The starting design was a 64-residue helical minibinder, modelled against an SgcJ/EcaC family oxidoreductase from Streptomyces lincolnensis. All structures and outcomes here were computed rather than measured, with each effect based on how a predictive model rated the interface.

Target sequence: MTTTTESLENGNLMSTVSKDPSTATGTPDRVRDEADIRELYAALLGSWGDAEAYVDHFTPDADYIVSSGVVERGREEMVAGHRLIFTTWAHGTRLAGAIDSIRFLTSDVAFVIAHGTMLLPGQEEIDPRELTVYSLVAVRAGTAWRFAGYQNTPVQEHAV

Starting binder: SAEAKLRAFLQEQLKFFKRLIRYKLERGQGDPARKHELEREFERAVADGDAERVEALYEELRAQ

Structure prediction before any mutation:
Amino acid sequence: MTTTTESLENGNLMSTVSKDPSTATGTPDRVRDEADIRELYAALLGSWGDAEAYVDHFTPDADYIVSSGVVERGREEMVAGHRLIFTTWAHGTRLAGAIDSIRFLTSDVAFVIAHGTMLLPGQEEIDPRELTVYSLVAVRAGTAWRFAGYQNTPVQEHAV
Amino acid sequence: SAEAKLRAFLQEQLKFFKRLIRYKLERGQGDPARKHELEREFERAVADGDAERVEALYEELRAQ
Repeated sequence: MTTTTESLENGNLMSTVSKDPSTATGTPDRVRDEADIRELYAALLGSWGDAEAYVDHFTPDADYIVSSGVVERGREEMVAGHRLIFTTWAHGTRLAGAIDSIRFLTSDVAFVIAHGTMLLPGQEEIDPRELTVYSLVAVRAGTAWRFAGYQNTPVQEHAV
Repeated sequence: SAEAKLRAFLQEQLKFFKRLIRYKLERGQGDPARKHELEREFERAVADGDAERVEALYEELRAQ
């Protein structure tokens, strides 16, 4: 099983051979994966208010931990919980926030830290007193990224 | 369990109500005395696990 080396040598005559040239592996995939995860997060926020669309951003067996410590496990529990709040007290709210960091644990798994909050109807800006910090686990599921884990921690007694 | 989920739901709703009350007070919306009463009534209704009372109080707050 020795037939593929020839192609690389033709490309390498202009420079010293490197085991890890930036054009051969990894780097374009990592940049694309980060962009895809940022797009996934933006799509998650934009789907707030539609329980099935929101939950579609998660794997079917995801764990969703709310600030009270209750764990919603899997699609059916996550949809039921979000539908309840969207038809009651969370009606008309939006989510705002941004990713703070993406750390790849493997090529297919990333740990994501984000911040944000729910915006009241008519509110356009995050109030620093209402910040929440999120941790999320993003996984490659087939051709797309999805979240497999979610937990939020409301920031309390912030300097305001 | 269903009880744990109800408690979590009511606790999150209480946090939201306190935030909404603060937002409305800072913008001069509605009657400040009534909002302070609503906050106490929300706390009591959540402590009692009275989801119907909580919803009714929310509807009043939202209308202000």

The binder lay with its first helix along the target. F9, Q13 and F16 on that helix gathered around the target's W89, as did Y58 from the third helix, which also hydrogen-bonded to the W89 backbone. F9 reached the target's L84 as well, and the binder's E12 hydrogen-bonded to target S67.

Farther along the helix, F16, R19, L20 and Y23 rested against the target's L120. R19 made hydrogen bonds to target T117, Q123 and the M118 backbone. Salt bridges joined the binder's R19 and R22 to target E130, and its E26 to target R129, although R22 and E26 also sat near like charges, the target's R129 and D127 respectively.

## Candidate 1: E12M/Q13Y

In our computational screen, E12M/Q13Y was predicted to strengthen binding relative to the starting design. Both positions lay in the first helix. M12 gave up the glutamate's hydrogen bond to target S67 and settled against S68 and W89. Y13 kept the glutamine's contact with target W89 and extended it to T88. Elsewhere, the binder's F16 lost touch with target T93, and R19 lost its bond to T117.

A flexible nonpolar chain and an aromatic ring probably covered the tryptophan better than the polar pair had, though neither change could be credited alone. This candidate became the current lead.

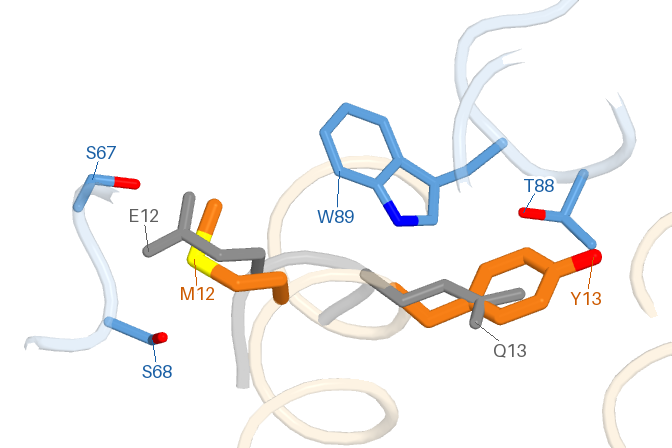
E12M/Q13Y beside target S67, S68, T88 and W89, with old side chains in gray, new ones in orange and target residues in blue. Only one of the repeated predictions is pictured each time, with dashes for its possible hydrogen bonds; the text follows the consensus of the predictions, so the two can differ.

## Candidate 2: F9P/E26Y

Next, F9P/E26Y was examined, and predicted binding was greatly diminished by it. In the current lead, F9 lay against target L84, T88 and W89, while E26, at the far end of the same helix, paired with target R129. The model could not place the variant reliably, so its contacts were unknown. Proline removed a broad hydrophobic ring and tends to disrupt helices, and tyrosine removed the charge needed for the salt bridge. Either could have contributed, and neither was kept.

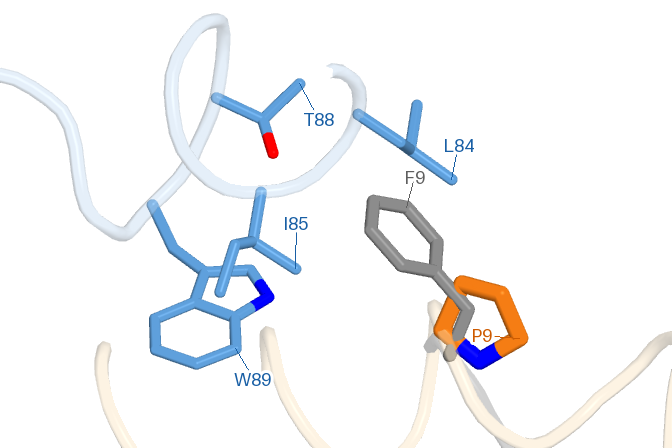
F9P near target L84, I85, T88 and W89, with the variant laid onto the earlier design's pose.

## Candidate 3: Y13F/E55I

Y13F/E55I, when compared with the current lead, produced roughly equivalent predicted binding. F13 met target T88 and W89 just as tyrosine had, suggesting that the ring mattered more than its hydroxyl. In the third helix, I55 only grazed target T88, like the glutamate before it. The lead stayed as it was.

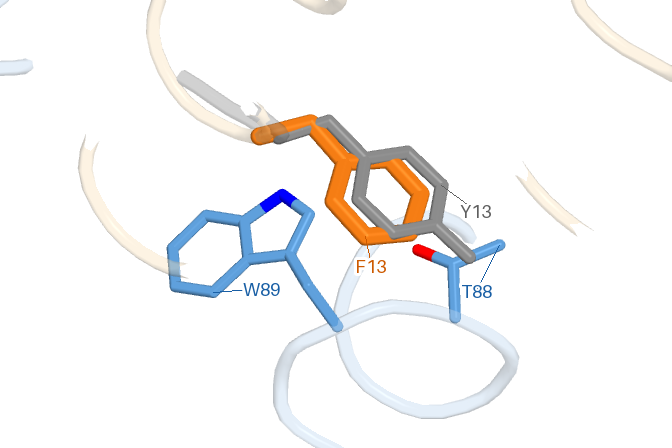
Y13F beside target T88 and W89.

## Candidate 4: F9S/L20K/R22L

The binder carrying F9S/L20K/R22L showed a large loss of predicted affinity against the current lead. No dependable pose emerged, so the explanation rested on what had been taken from the first helix. Serine was small and polar where F9 had covered target L84, T88 and W89. Lysine put a charge where L20 had brushed target L120, and L22 could not replace the arginine's salt bridge to target E130. With both ends of the interface altered, the cause could not be isolated. The changes were dropped.

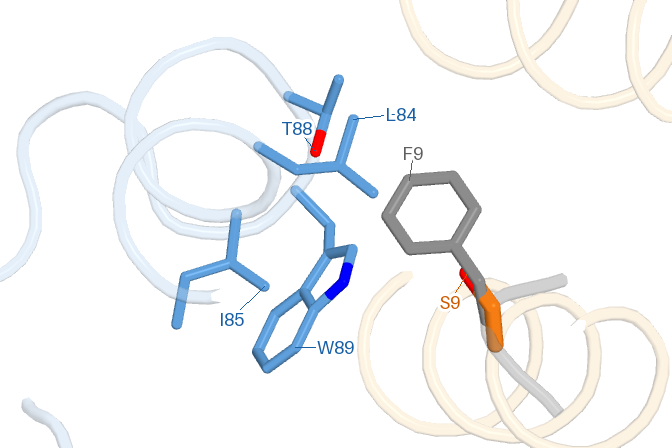
F9S with target L84, I85, T88 and W89.

## Candidate 5: F9T/L20K/E26L

F9T/L20K/E26L was predicted to weaken binding sharply, and the binder shifted on the target. T9 retained contact with target T88 but lost L84 and W89. K20 lay against target L120 and hydrogen-bonded to the P121 backbone, while L26 only skimmed target R129, with no salt bridge. The binder's R19 and Y23 both came away from L120, and R19 lost its bond to target Q123.

The lysine's new contacts apparently did not make up for those losses, and the current lead was retained.

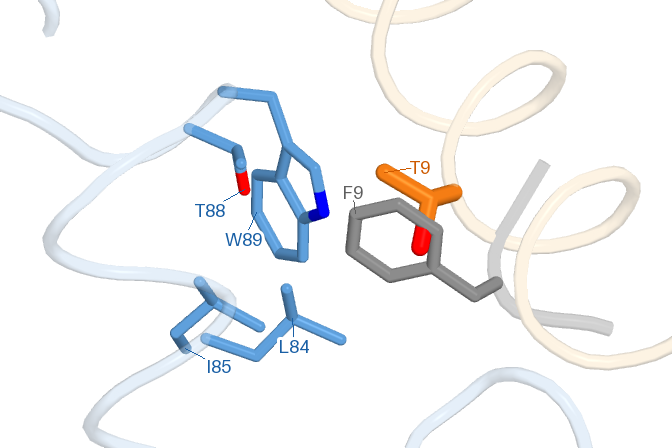
F9T with target L84, I85, T88 and W89.

## Candidate 6: Y13F/E55D

When Y13F/E55D was examined, predicted binding was essentially unaffected. F13 stayed on target W89, though this time without T88. The shorter D55 had no lasting contact with the target, where glutamate had just reached T88. The tyrosine hydroxyl again looked dispensable, and the acid's faint contact seemed to add little. Neither change was carried forward.

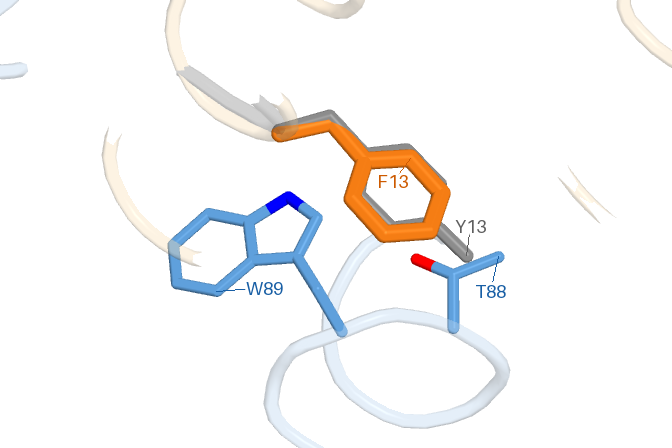
Y13F next to target T88 and W89.

## Candidate 7: F9T/M12Y/Y23L

F9T/M12Y/Y23L produced much looser predicted binding than the current lead. T9 made only glancing contact with target L84, T88 and W89. Y12 kept the methionine's contact with W89 and hydrogen-bonded to target S68. L23 still met target L120 but lost the tyrosine's contact with Q123 and its bond to the G122 backbone. The binder's R27 picked up a bond to that backbone, while R19 lost its bond to Q123.

Threonine again seemed too small to fill the space of F9, although the losses around target Q123 could also have mattered. The candidate was set aside.

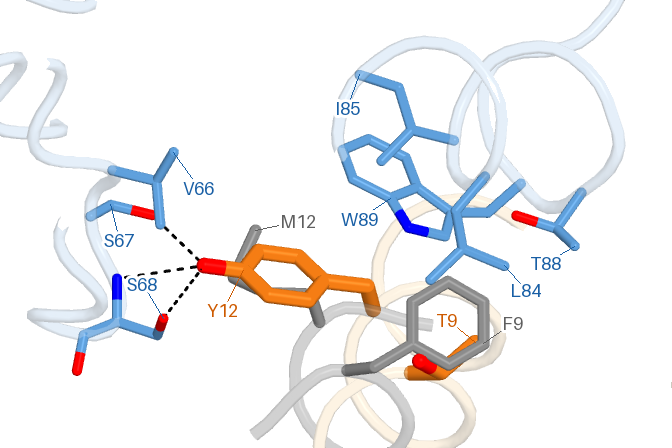
M12Y and F9T among target V66, S67, S68, L84, I85, T88 and W89.

## Candidate 8: L6K/V54A/E55H

In comparison to the current lead, the binder carrying L6K/V54A/E55H showed a gain in predicted affinity. Position 6 in the first helix and position 54 in the third had no persistent target contact before or after. H55, however, rested against target T88, which glutamate had only grazed.

The histidine ring may have offered the threonine a better surface than glutamate, aspartate or isoleucine had. Indirect effects of K6 and A54 on the binder's fold could not be excluded. All three changes entered the lead.

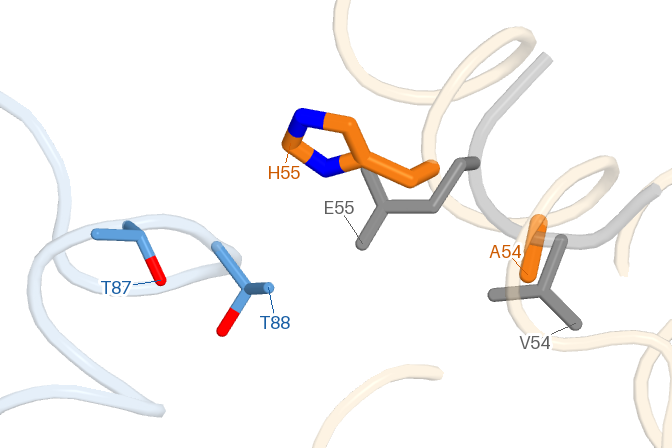
E55H and V54A near target T87 and T88.

## Candidate 9: Y13L/Y58R

In the screen, Y13L/Y58R was predicted to weaken binding substantially. L13 touched target W89 but no longer T88. In the third helix, R58 reproduced both the tyrosine's packing against W89 and its hydrogen bond to that residue's backbone. The binder's Y23 lost a bond to the backbone of target Q123.

These modest differences did not fully explain so large a drop. One possibility was that aromatic rings enclosed the tryptophan better than a leucine and a flexible, charged arginine. The current lead stood.

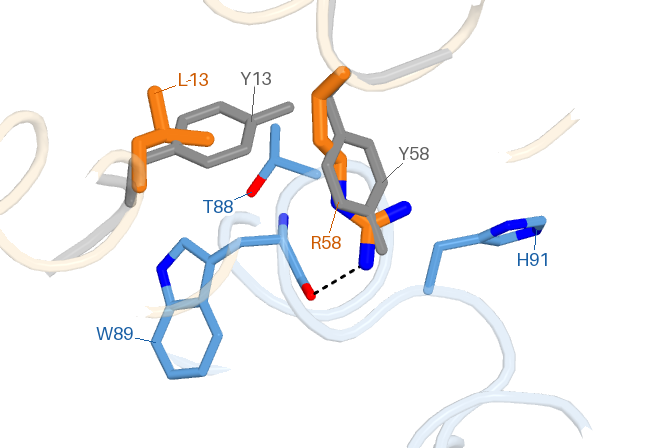
Y58R and Y13L with target T88, W89 and H91.

## Candidate 10: F16Q/Y58F

F16Q/Y58F was examined next, and predicted binding was enhanced by it. Q16, midway along the first helix, kept contact with target W89 but lost M118. F58 stayed against W89 and gave up the hydrogen bond to its backbone.

Since contacts were only lost, they did not account for the gain. They did suggest that the backbone bond was unnecessary, as R58 had kept it in a candidate that fared far worse. Both changes were carried into the current lead.

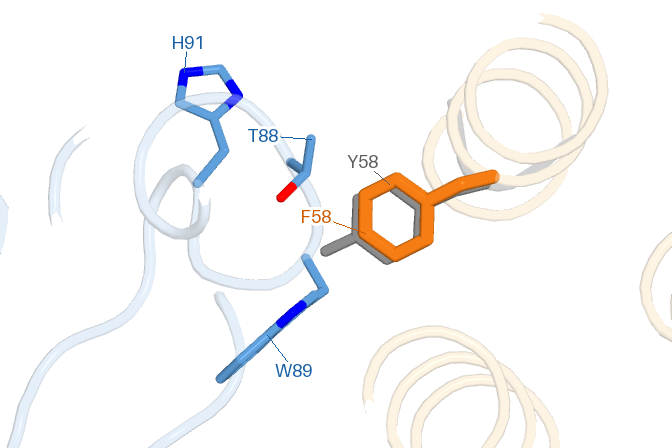
Y58F with target T88, W89 and H91.

## Candidate 11: K5Y/Y23F

K5Y/Y23F, set against the current lead, produced about the same predicted binding. Near the start of the first helix, Y5 traded the lysine's faint contact with target E77 for packing against V70. F23 still lay on target L120 and Q123 but could not hydrogen-bond to the G122 and Q123 backbones. The ring may have done most of the work at position 23, unless a gain at position 5 masked a loss. Neither change was adopted.

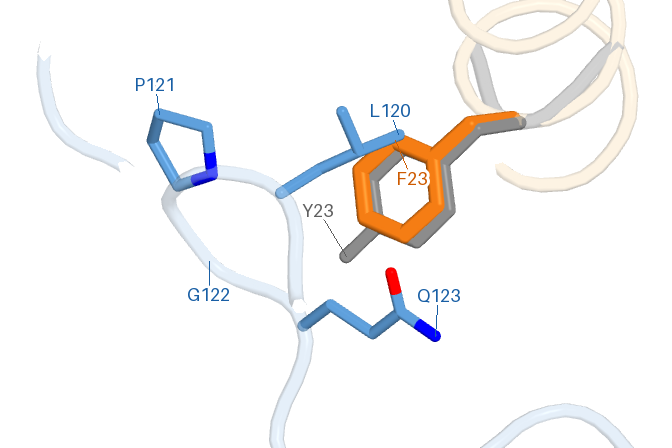
Y23F beside target L120, P121, G122 and Q123.

## Candidate 12: K5R/K35M

The binder carrying K5R/K35M showed no appreciable change in predicted affinity. R5 formed a salt bridge with target E77, which lysine had scarcely reached, and a hydrogen bond to the target's V71 backbone. Position 35, in the second helix, had no stable target contact with either side chain. Polar bonds at the rim of an interface compete with water, which may explain why these brought no benefit. The current lead was kept.

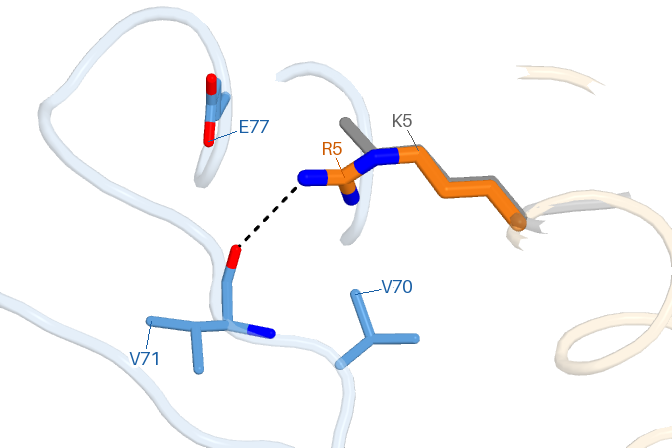
K5R near target V70, V71 and E77.

## Candidate 13: Y13I/R19Y/F58N

Y13I/R19Y/F58N was predicted to weaken binding severely, and the model found no trustworthy placement for it. The changes removed the rings of Y13 and F58 from target W89. They also removed R19, which had packed against target L120, formed a salt bridge with E130 and hydrogen-bonded to Q123 and the M118 backbone. Tyrosine lacks the charge and multiple hydrogen-bond donors for that role. Damage at either site was plausible, and none of the changes was kept.

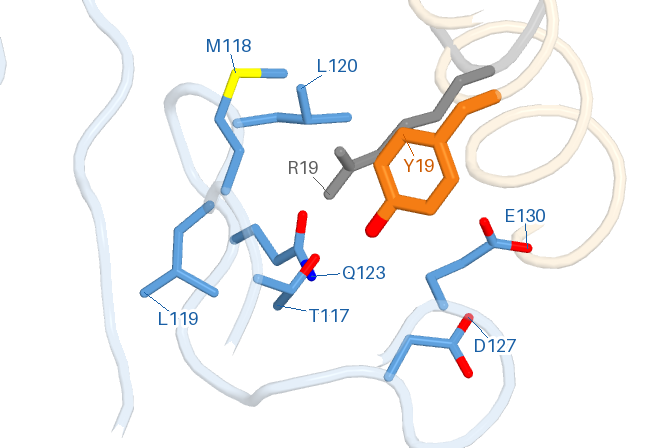
R19Y among target T117, M118, L119, L120, Q123, D127 and E130.

## Candidate 14: F9V/Y13N

With F9V/Y13N, predicted binding was greatly diminished, and the pose was too uncertain to read. F9 and Y13, one helical turn apart, had both covered target T88 and W89, with F9 also reaching L84. Valine is nonpolar but short, and asparagine is small and polar, so the pair probably left much of this patch uncovered. The current lead remained in place.

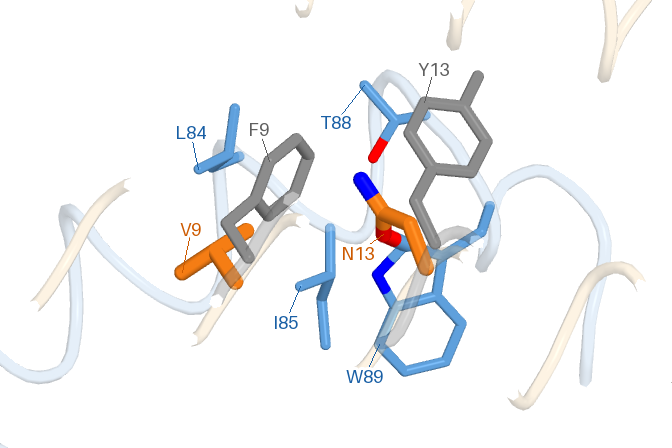
F9V and Y13N with target L84, I85, T88 and W89.

## Candidate 15: Y13E/R62K

Y13E/R62K produced far looser predicted binding than the current lead. E13 still touched target W89 but lost T88. Near the end of the third helix, R62 had hydrogen-bonded to target H91, whereas K62 merely brushed H91 and T88.

Losing T88 alone seemed an insufficient reason, since F13 had once done so without apparent cost. An acid in place of a ring beside the tryptophan, the missing bond to H91, or both were likelier causes. The changes were discarded.

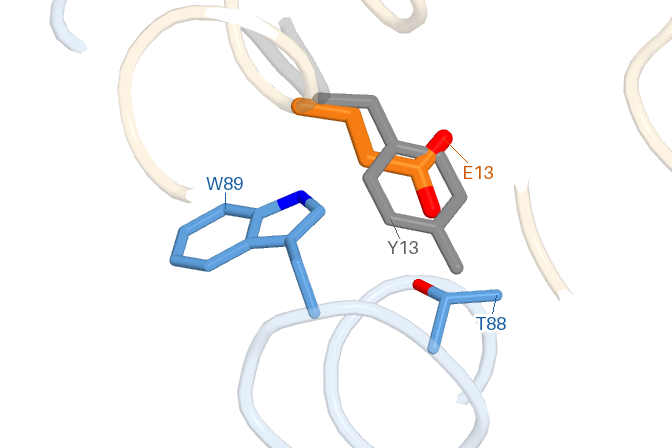
Y13E beside target T88 and W89.

## Candidate 16: K5R/Q11N

In comparison to the current lead, the binder carrying K5R/Q11N showed essentially no change in predicted affinity. This time R5 only skirted target V70, V71 and E77, suggesting that its earlier salt bridge was not a firm feature. Position 11 in the first helix had no sustained target contact before or after. The binder's M12 gained contact with target S67, and Y23 lost its bond to the target's G122 backbone. Neither change was retained.

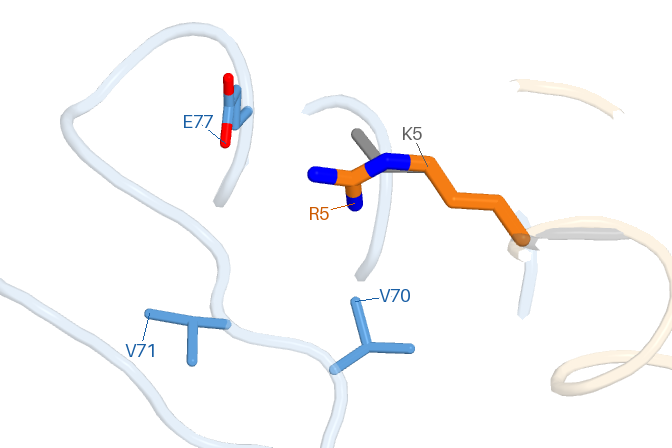
K5R with target V70, V71 and E77.

## What the target wants

The best design overall was candidate 10, which carried L6K/E12M/Q13Y/F16Q/V54A/E55H/Y58F. Its interface was modelled with confidence, and its predicted binding was far stronger than that of the starting design.

Final binder: SAEAKKRAFLQMYLKQFKRLIRYKLERGQGDPARKHELEREFERAVADGDAERAHALFEELRAQ

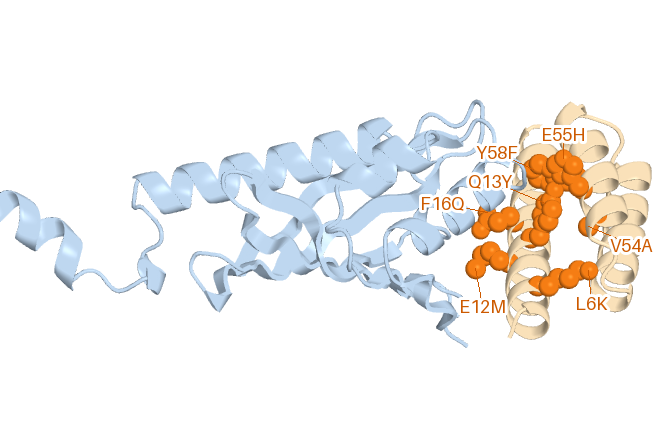
The whole final complex, with the target in pale blue, the binder in pale orange and side chains that differ from the start as orange spheres.

The predictions favored a largely nonpolar enclosure for target W89, built from the binder's F9, M12, Y13, Q16 and F58. Position 9 appeared to need a large hydrophobic ring that also reached target L84 and T88. Position 13 accepted tyrosine or phenylalanine, and position 58 did well with phenylalanine and no backbone hydrogen bond. Position 16 did not need to be aromatic. Alongside, the favored design placed H55 against target T88 and had R62 bonded to target H91.

At the other end, the predictions favored keeping the binder's R19 for target M118, L120, Q123 and E130, and an aromatic ring at position 23 over L120 and Q123. R22 and E26 supplied opposite charges for target E130 and R129, although their individual worth was never isolated. Extra contacts from position 5 brought no evident gain.

The predictions argued most consistently against proline or small side chains at position 9, and against trading the ring at position 13 for an aliphatic, small polar or acidic residue. Candidates with arginine or asparagine at position 58, or lysine at 20 or 62, also fared poorly. Each of these came with other changes, so the warnings were firmest where the same pattern recurred, at positions 9 and 13.